Sixteen-letter shorthand aside, binder design comes down to side chains.

The target is a DUF3347 domain-containing protein from Flavobacteriaceae: MRKTILTFLFVTCCISMNAQSTIDRATIKSSPDQVAEFCMEDIKLLSENFNQITDKQVKALYNLFEIKYTALSKDLTEKELTDLTNSIKERTKIVLGDDLYIEVSQNQDLFYRITGLAYLAQE

The starting binder is a nanobody, numbered sequentially along its chain: QVQLVESGGGLVQAGDSLRLSCAASGRSFGILEMGWFRQAPGKERERVASIFVVTGRTDYADSVKGRFTISRDNAKRTLYLQMNTLKPEDTAVYYCAAEVSPNTQYWGQGTQVTVSS

Backbone model:
């Protein structure tokens, strides 16, 4: 699970992600506005990096990210967090399809963010 | 708690242009898509144009392609519809709509556009 340093040449771009996109779980609140803001930021990052994502896929991903951030606003056990991230990962694959999912998964910092894997990693 | 207010409708002659505005207020985040719809008397409401907020991608009904242009001013939170080369068949009440999540939509009250021959 721990993410490899070898992707860190592009991860320099992730300084911007870490400033805005790596959200501390302890500060996440379940207000509709805050969840919506985080969802829109995830969608923005995906769309900026992968312009082939369709509007239909974006809407499906929004719903998925809403589930993710709503769950992250609660006190989750480590098992519940693992189950959440596995569920988000599988559903993201269904939404994007195999080819695009593989491309997205190669952008590891973005992939860790959108699937919730960043919240499992202890770095 | 998105509120939408349309303006800019009126009576014009065929061939004229008109620009509709839709001012959005309230919640500023989570709007996925905005659009213009129209309803002529005795007809079902139809989509005229839409813009996907994050990507800027637009879509148009065939009947208005090349004549109408949808745009959005993020700073003013205002959606526009530039309507050129208006025809009598464009006569309708025009509605602004915003989709906050795939199943949550907000609508304005509409503005009348009447195009006389």
């Amino acid at each position: 699970m721990r993410k490899t340093i070898l992707t860190f040449l592009f991860v320099t771009c992730c300084i911007s992600m870490n400033a805005q996109s790596t959200i501390d779980r302890a500060t996440i609140k379940s207000s509709p506005d805050q969840v919506a803001e985080f969802c829109m930021e995830d969608i923005k990052l995906l769309s900026e990096n992968f312009n082939q994502i369709t509007d239909k896929q974006v809407k499906a991903l929004y719903n998925l990210f809403e589930i993710k951030y709503t769950a992250l606003s609660k006190d989750l056990t480590e098992k519940e967090l693992t189950d959440l991230t596995n569920s988000i990962k599988e559903r993201t694959k269904i939404v994007l399809g195999d080819d695009l999912y593989i491309e997205v998964s190669q952008n590891q910092d973005l992939f860790y963010r959108i699937t919730g894997l960043a919240y499992l990693a202890q770095e | 708690q998105v509120q939408l207010v349309e303006s800019g409708g009126g009576l014009v002659q065929a061939g004229d242009s008109l620009r509709l505005s839709c001012a959005a207020s309230g919640r500023s985040f989570g709007i996925l898509e905005m659009g213009w719809f129209r309803q002529a008397p005795g007809k079902e409401r139809e989509r005229v144009a839409s813009i996907f907020v994050v990507t800027g991608r637009t879509d148009y009904a065939d009947s208005v392609k090349g004549r109408f242009t949808i745009s959005r001013d993020n700073a003013k939170r205002t959606l526009y519809l530039q309507m050129n080369t208006l025809k009598p068949e464009d006569t309708a009440v025009y509605y602004c709509a915003a989709e906050v999540s795939p199943n949550t939509q907000y609508w304005g009250q509409g503005t009348q556009v009447t195009v006389s021959s």

Nothing here was measured, and all structures and effects on binding are a model's predictions.

The first round makes the substitution V100->G in the binder's CDR3, where valine only grazes target Y62. Is the prediction a gain, a loss or no change? No real change, so the starting design stays. G100 has no steady target contact, while binder L32 picks up packing against target K59. The valine apparently contributes little.

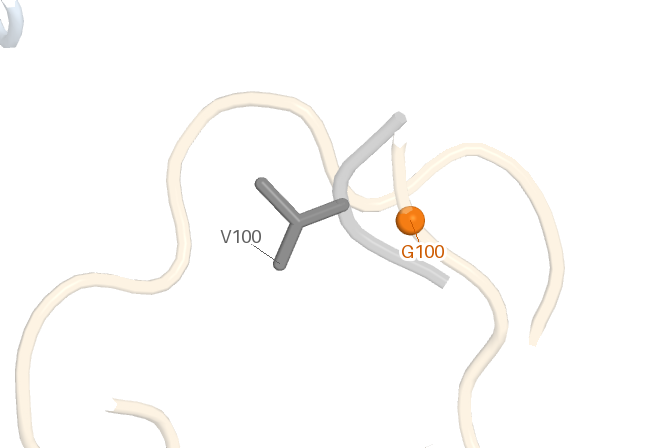
Binder V100->G is shown with the old side chain in gray and the new in orange, and no target residue (blue in these close-ups) is near enough to draw. These views use one predicted model apiece and draw its polar contacts as dashes; the text counts only contacts that most of the models share.

G30 in CDR1 sits at the edge of contact with target M40. Is the binder predicted to be worse after G30->F? Yes, far worse, and the model cannot place it reliably. The ring may not fit, or the loop may need glycine's backbone freedom.

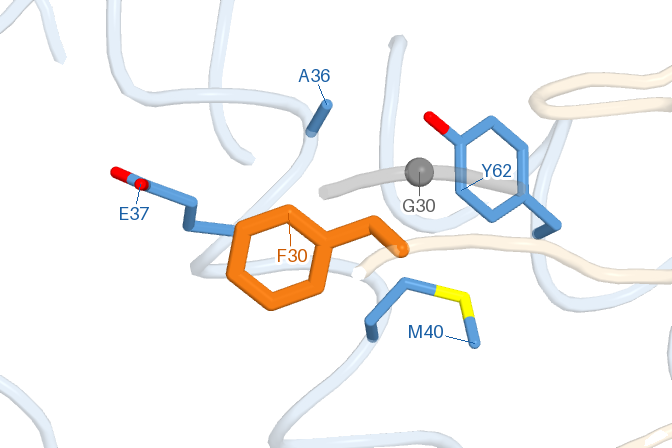
Binder G30->F is shown with target A36, E37, M40 and Y62.

Its neighbor F29 rests against target E37. Does F29->I favor or disfavor predicted binding? Neither, it seems, and F29 stays. Isoleucine packs against target A36 and E37, while binder L32 loses target M40. An aromatic ring seems dispensable here.

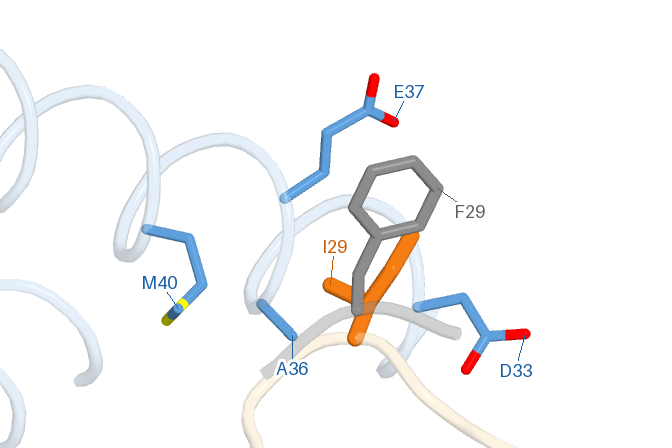
Binder F29->I is shown with target D33, A36, E37 and M40.

The next round pairs F29->Y with L32->K in CDR1. F29 touches target E37, and L32 lies against target M40 and Y62. Is this variant predicted to be the better binder? No, it is predicted far worse, with no dependable pose. Putting a charge against a hydrophobic patch near target K59 is a plausible cause, though the tyrosine may share the blame.

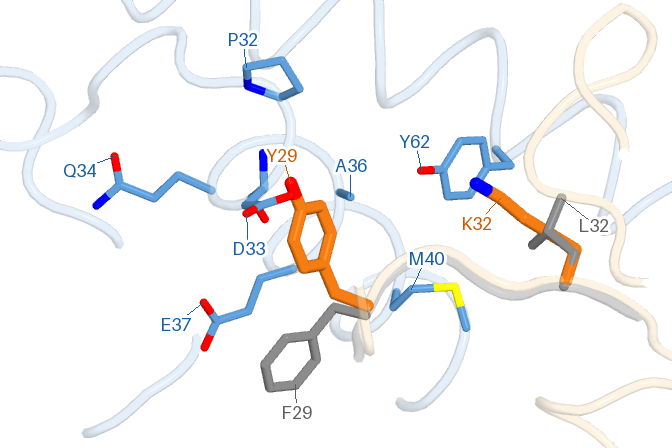
Binder F29->Y and L32->K are overlaid on the earlier pose, with target residues including E37, M40 and Y62.

In CDR3, E99 forms a salt bridge with target K59, and S101 packs against target Y62. Do E99->N and S101->Y together weaken or strengthen the modelled association? They weaken it greatly, leaving the binding mode uncertain. Asparagine lacks the charge for a salt bridge and tyrosine needs much more room than serine, so either could be responsible.

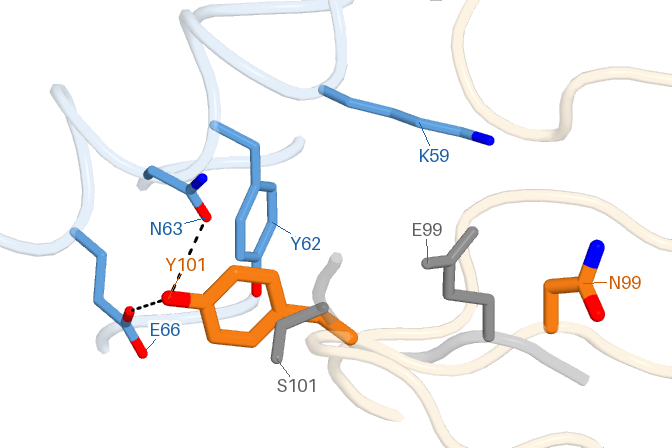
Binder E99->N and S101->Y are shown with target K59, Y62, N63 and E66.

E99->Q also alters the partner of target K59, and it comes with P102->H, at a proline lying against target K59, Y62 and N63. How does this pair compare with the best design so far? It probably underperforms, and no trustworthy pose emerges. Glutamine keeps glutamate's shape without its charge, which hints that the charge matters, but the histidine's effect cannot be separated out.

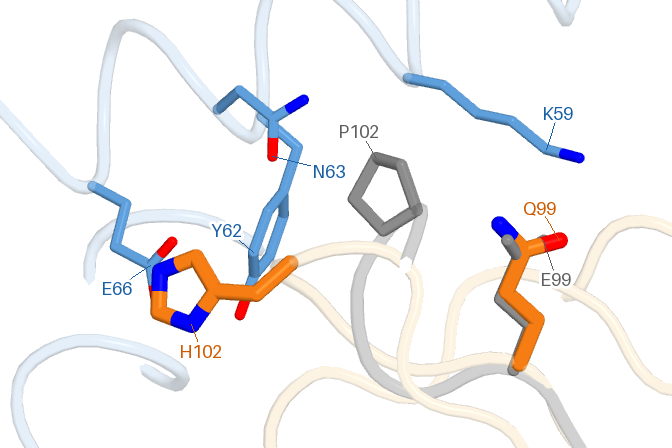
Binder E99->Q and P102->H are overlaid on the earlier pose, with target K59, Y62, N63 and E66.

In CDR2, F52 packs against target D55, V58 and K59, while T55 brushes target S47 and D55. Should we expect a gain, a loss or no change from F52->H with T55->H? A large predicted loss, without a settled pose. Histidine may be too polar to cover target V58, or too bulky at binder position 55.

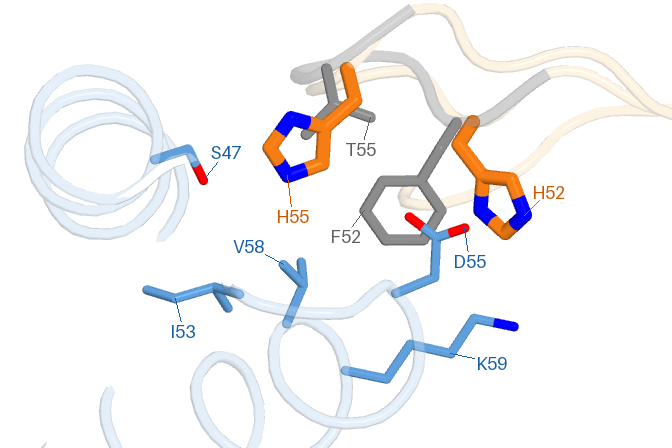
Binder F52->H and T55->H are shown with target S47, I53, D55, V58 and K59.

R27->Q changes a CDR1 arginine that pairs with target D33, and F52->D changes the ring over target D55, V58 and K59. Is the resulting binder expected to be worse? Yes, much worse, and its position is unresolved. Losing a salt bridge and placing a carboxylate beside target D55 could each hurt.

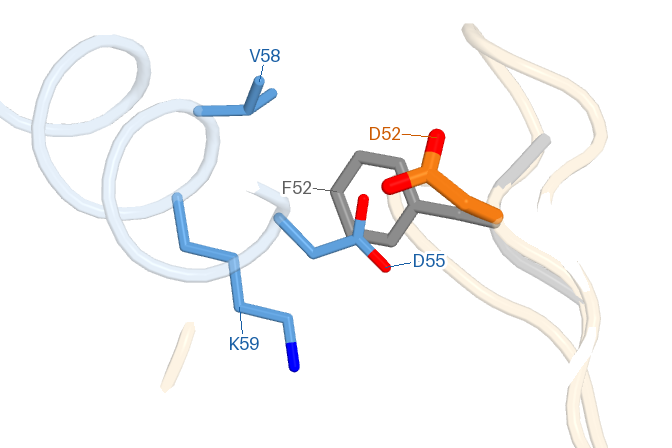
Binder F52->D is overlaid on the earlier pose, with target D55, V58 and K59.

F52->M replaces the same ring, this time alongside R57->G. That CDR2 arginine makes a salt bridge with target D55 and a hydrogen bond to the backbone of target I53. Does the pair favor or disfavor predicted binding? It disfavors it, and the pose is uncertain. Methionine remains hydrophobic, whereas glycine can make neither of arginine's side-chain bonds, so R57->G is the likelier cause.

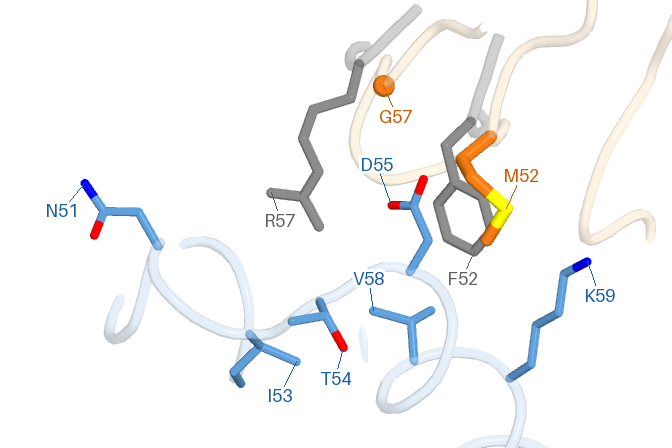
Binder F52->M and R57->G are shown with target residues including I53, D55, V58 and K59.

Now F52->I alone replaces the ring that covers target D55, V58 and K59. Is this variant predicted to be the better binder? Yes, far better, and it becomes the best design so far. I52 packs only against target D55, and the pose shifts. Binder F29 moves from target E37 to P32, binder L32 trades target M40 for K59, binder T55 reaches target V58, and binder P102 loosens from target N63. The contacts alone do not explain so large a gain, but a smaller hydrophobic side chain may let the whole binder seat better.

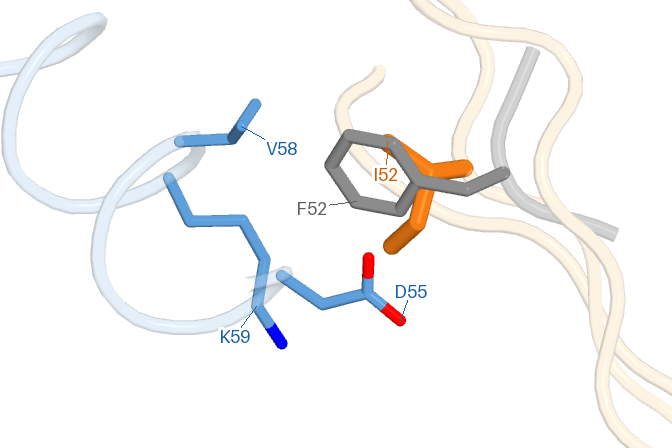
Binder F52->I is shown with target D55, V58 and K59.

In this I52 design, V54 of CDR2 lies against target M40 and I43, and S101 packs on target Y62 and hydrogen-bonds to target E66. Do V54->P and S101->P weaken or strengthen the predicted association? They weaken it, so neither is kept. Both prolines retain the packing, but the bond to target E66 disappears. Proline has no hydrogen-bond donor, which may explain the loss, although either substitution could also strain its loop.

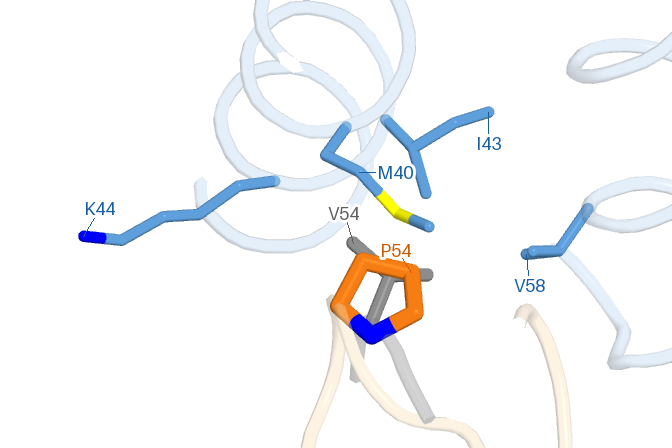
Binder V54->P is shown with target M40, I43, K44 and V58.

In CDR3, P102 now only skims target N63, and N103 has no lasting target contact. How do P102->Y and N103->G compare with the best design so far? They probably outperform it, and both are carried forward. Y102 packs against target N63 and makes two hydrogen bonds to it, one through its own backbone and one to the target's. G103 makes no steady contact, and binder T55 loses target V58. Replacing proline frees a backbone NH, and glycine may help the loop adjust, so the credit belongs to the pair.

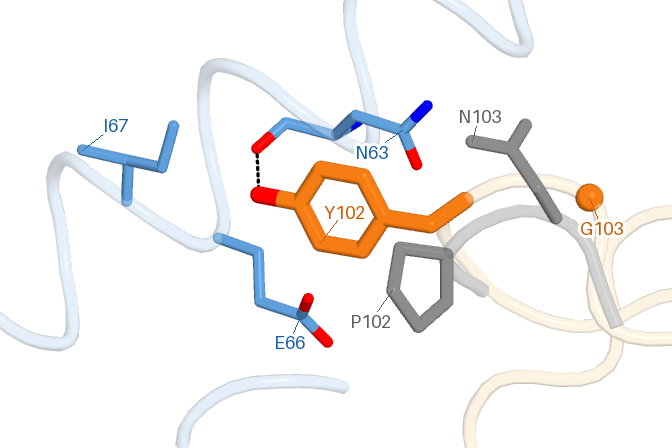
Binder P102->Y and N103->G are shown with target N63, E66 and I67.

L32 at this stage packs against target M40, K59 and Y62, while Y102 holds target N63. Is a gain, a loss or no change predicted from L32->G with Y102->F? A large loss, with no reliable pose. Glycine removes a side chain spanning three target residues, and phenylalanine removes a hydroxyl. The first looks costlier, but neither is tested alone.

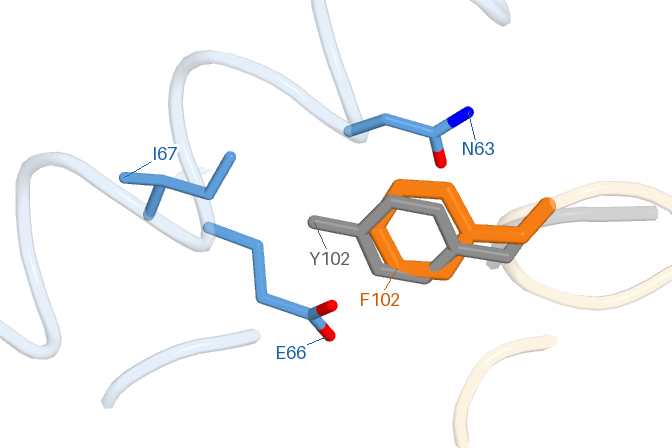
Binder Y102->F is overlaid on the earlier pose, with target N63, E66 and I67.

L32->F changes only that leucine against target M40, K59 and Y62. Is the binder predicted to be worse for it? Yes, far worse, and the model no longer docks it with confidence. Hydrophobicity is apparently not enough, and the site seems to need leucine's size and shape.

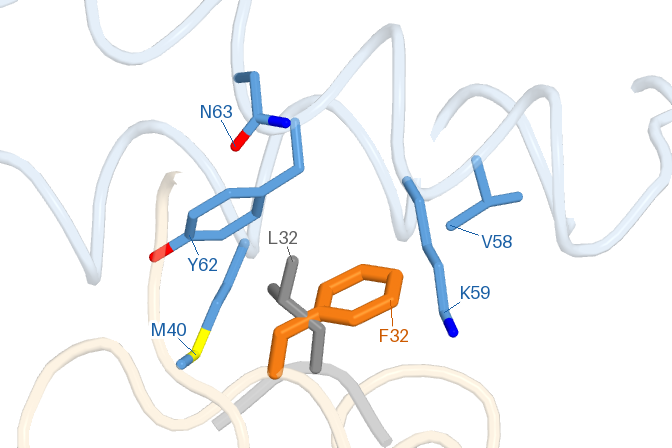
Binder L32->F is shown with target M40, V58, K59, Y62 and N63.

L32->N and E99->Y replace both that leucine and the glutamate paired with target K59. Do they favor or disfavor modelled binding? They disfavor it strongly, and no convincing pose is found. Asparagine is near leucine in size but polar, and tyrosine has no charge to offer the lysine. Both explanations fit the earlier rounds at these positions.

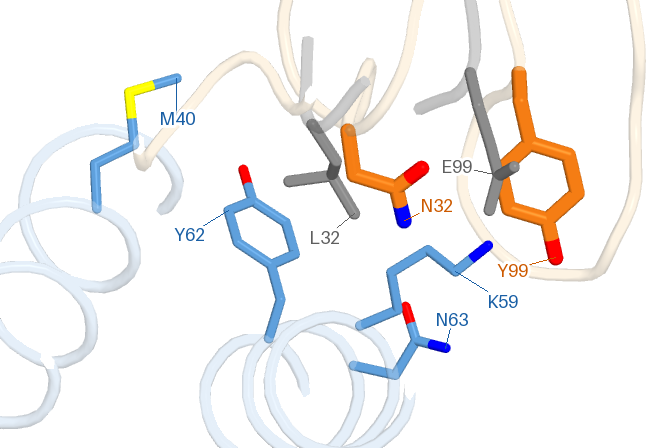
Binder L32->N and E99->Y are shown with target M40, K59, Y62 and N63.

I52 packs against target D55, while Q105 in CDR3 has no steady target contact. Is the variant with I52->M and Q105->M predicted to be the better binder? Yes, predicted better, and both are kept. M52 reaches target D55, V58 and K59, while M105 still makes no steady contact. Binder E33 gains packing against target K59, though it also nears the like charge of target D55. Flexible methionine may restore phenylalanine's reach without its rigid bulk, but an indirect effect of M105 remains possible. This also supports the suspicion that R57->G caused the earlier loss with M52, albeit in a different background.

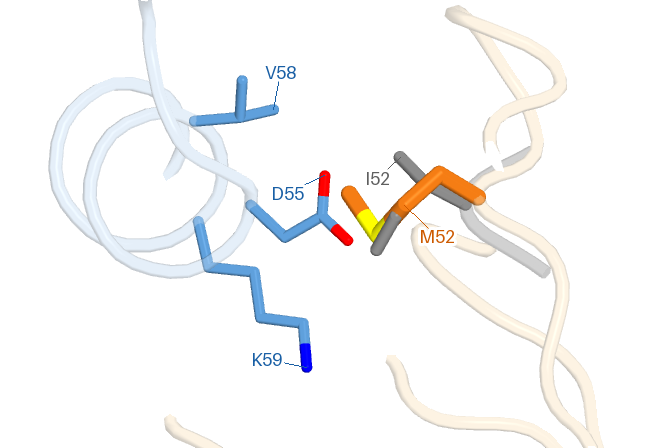
Binder I52->M is shown with target D55, V58 and K59.

The best design overall carries F52->M, P102->Y, N103->G and Q105->M, and is predicted to bind far better than the start, with a confidently modelled interface: QVQLVESGGGLVQAGDSLRLSCAASGRSFGILEMGWFRQAPGKERERVASIMVVTGRTDYADSVKGRFTISRDNAKRTLYLQMNTLKPEDTAVYYCAAEVSYGTMYWGQGTQVTVSS

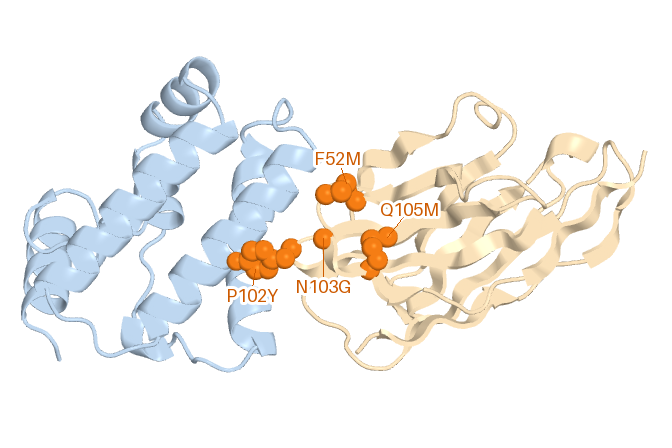
The final complex shows the target in pale blue, the binder in pale orange and the side chains that differ from the start as orange spheres.

Against this largely helical surface, the predictions favor well-fitted hydrophobic side chains surrounded by polar anchors. They favor leucine at binder position 32, against target M40, K59 and Y62, and a non-aromatic hydrophobic residue at 52, with methionine covering target D55, V58 and K59. Binder V54 packs against target M40, I43 and K44, and binder F29 against target P32, D33 and A36. Among the polar contacts, binder E33 and E99 pair with target K59, binder R57 holds target D55 and the I53 backbone, and binder S101 bonds to target E66. Binder Y102, introduced with G103, engages target N63.

The predictions most clearly disfavor phenylalanine at binder positions 30 and 32. On the weaker evidence of paired substitutions, they also argue against polar residues at 32 or 52, glycine at 32, prolines at 54 and 101 together, and removing the charge at 57 or 99.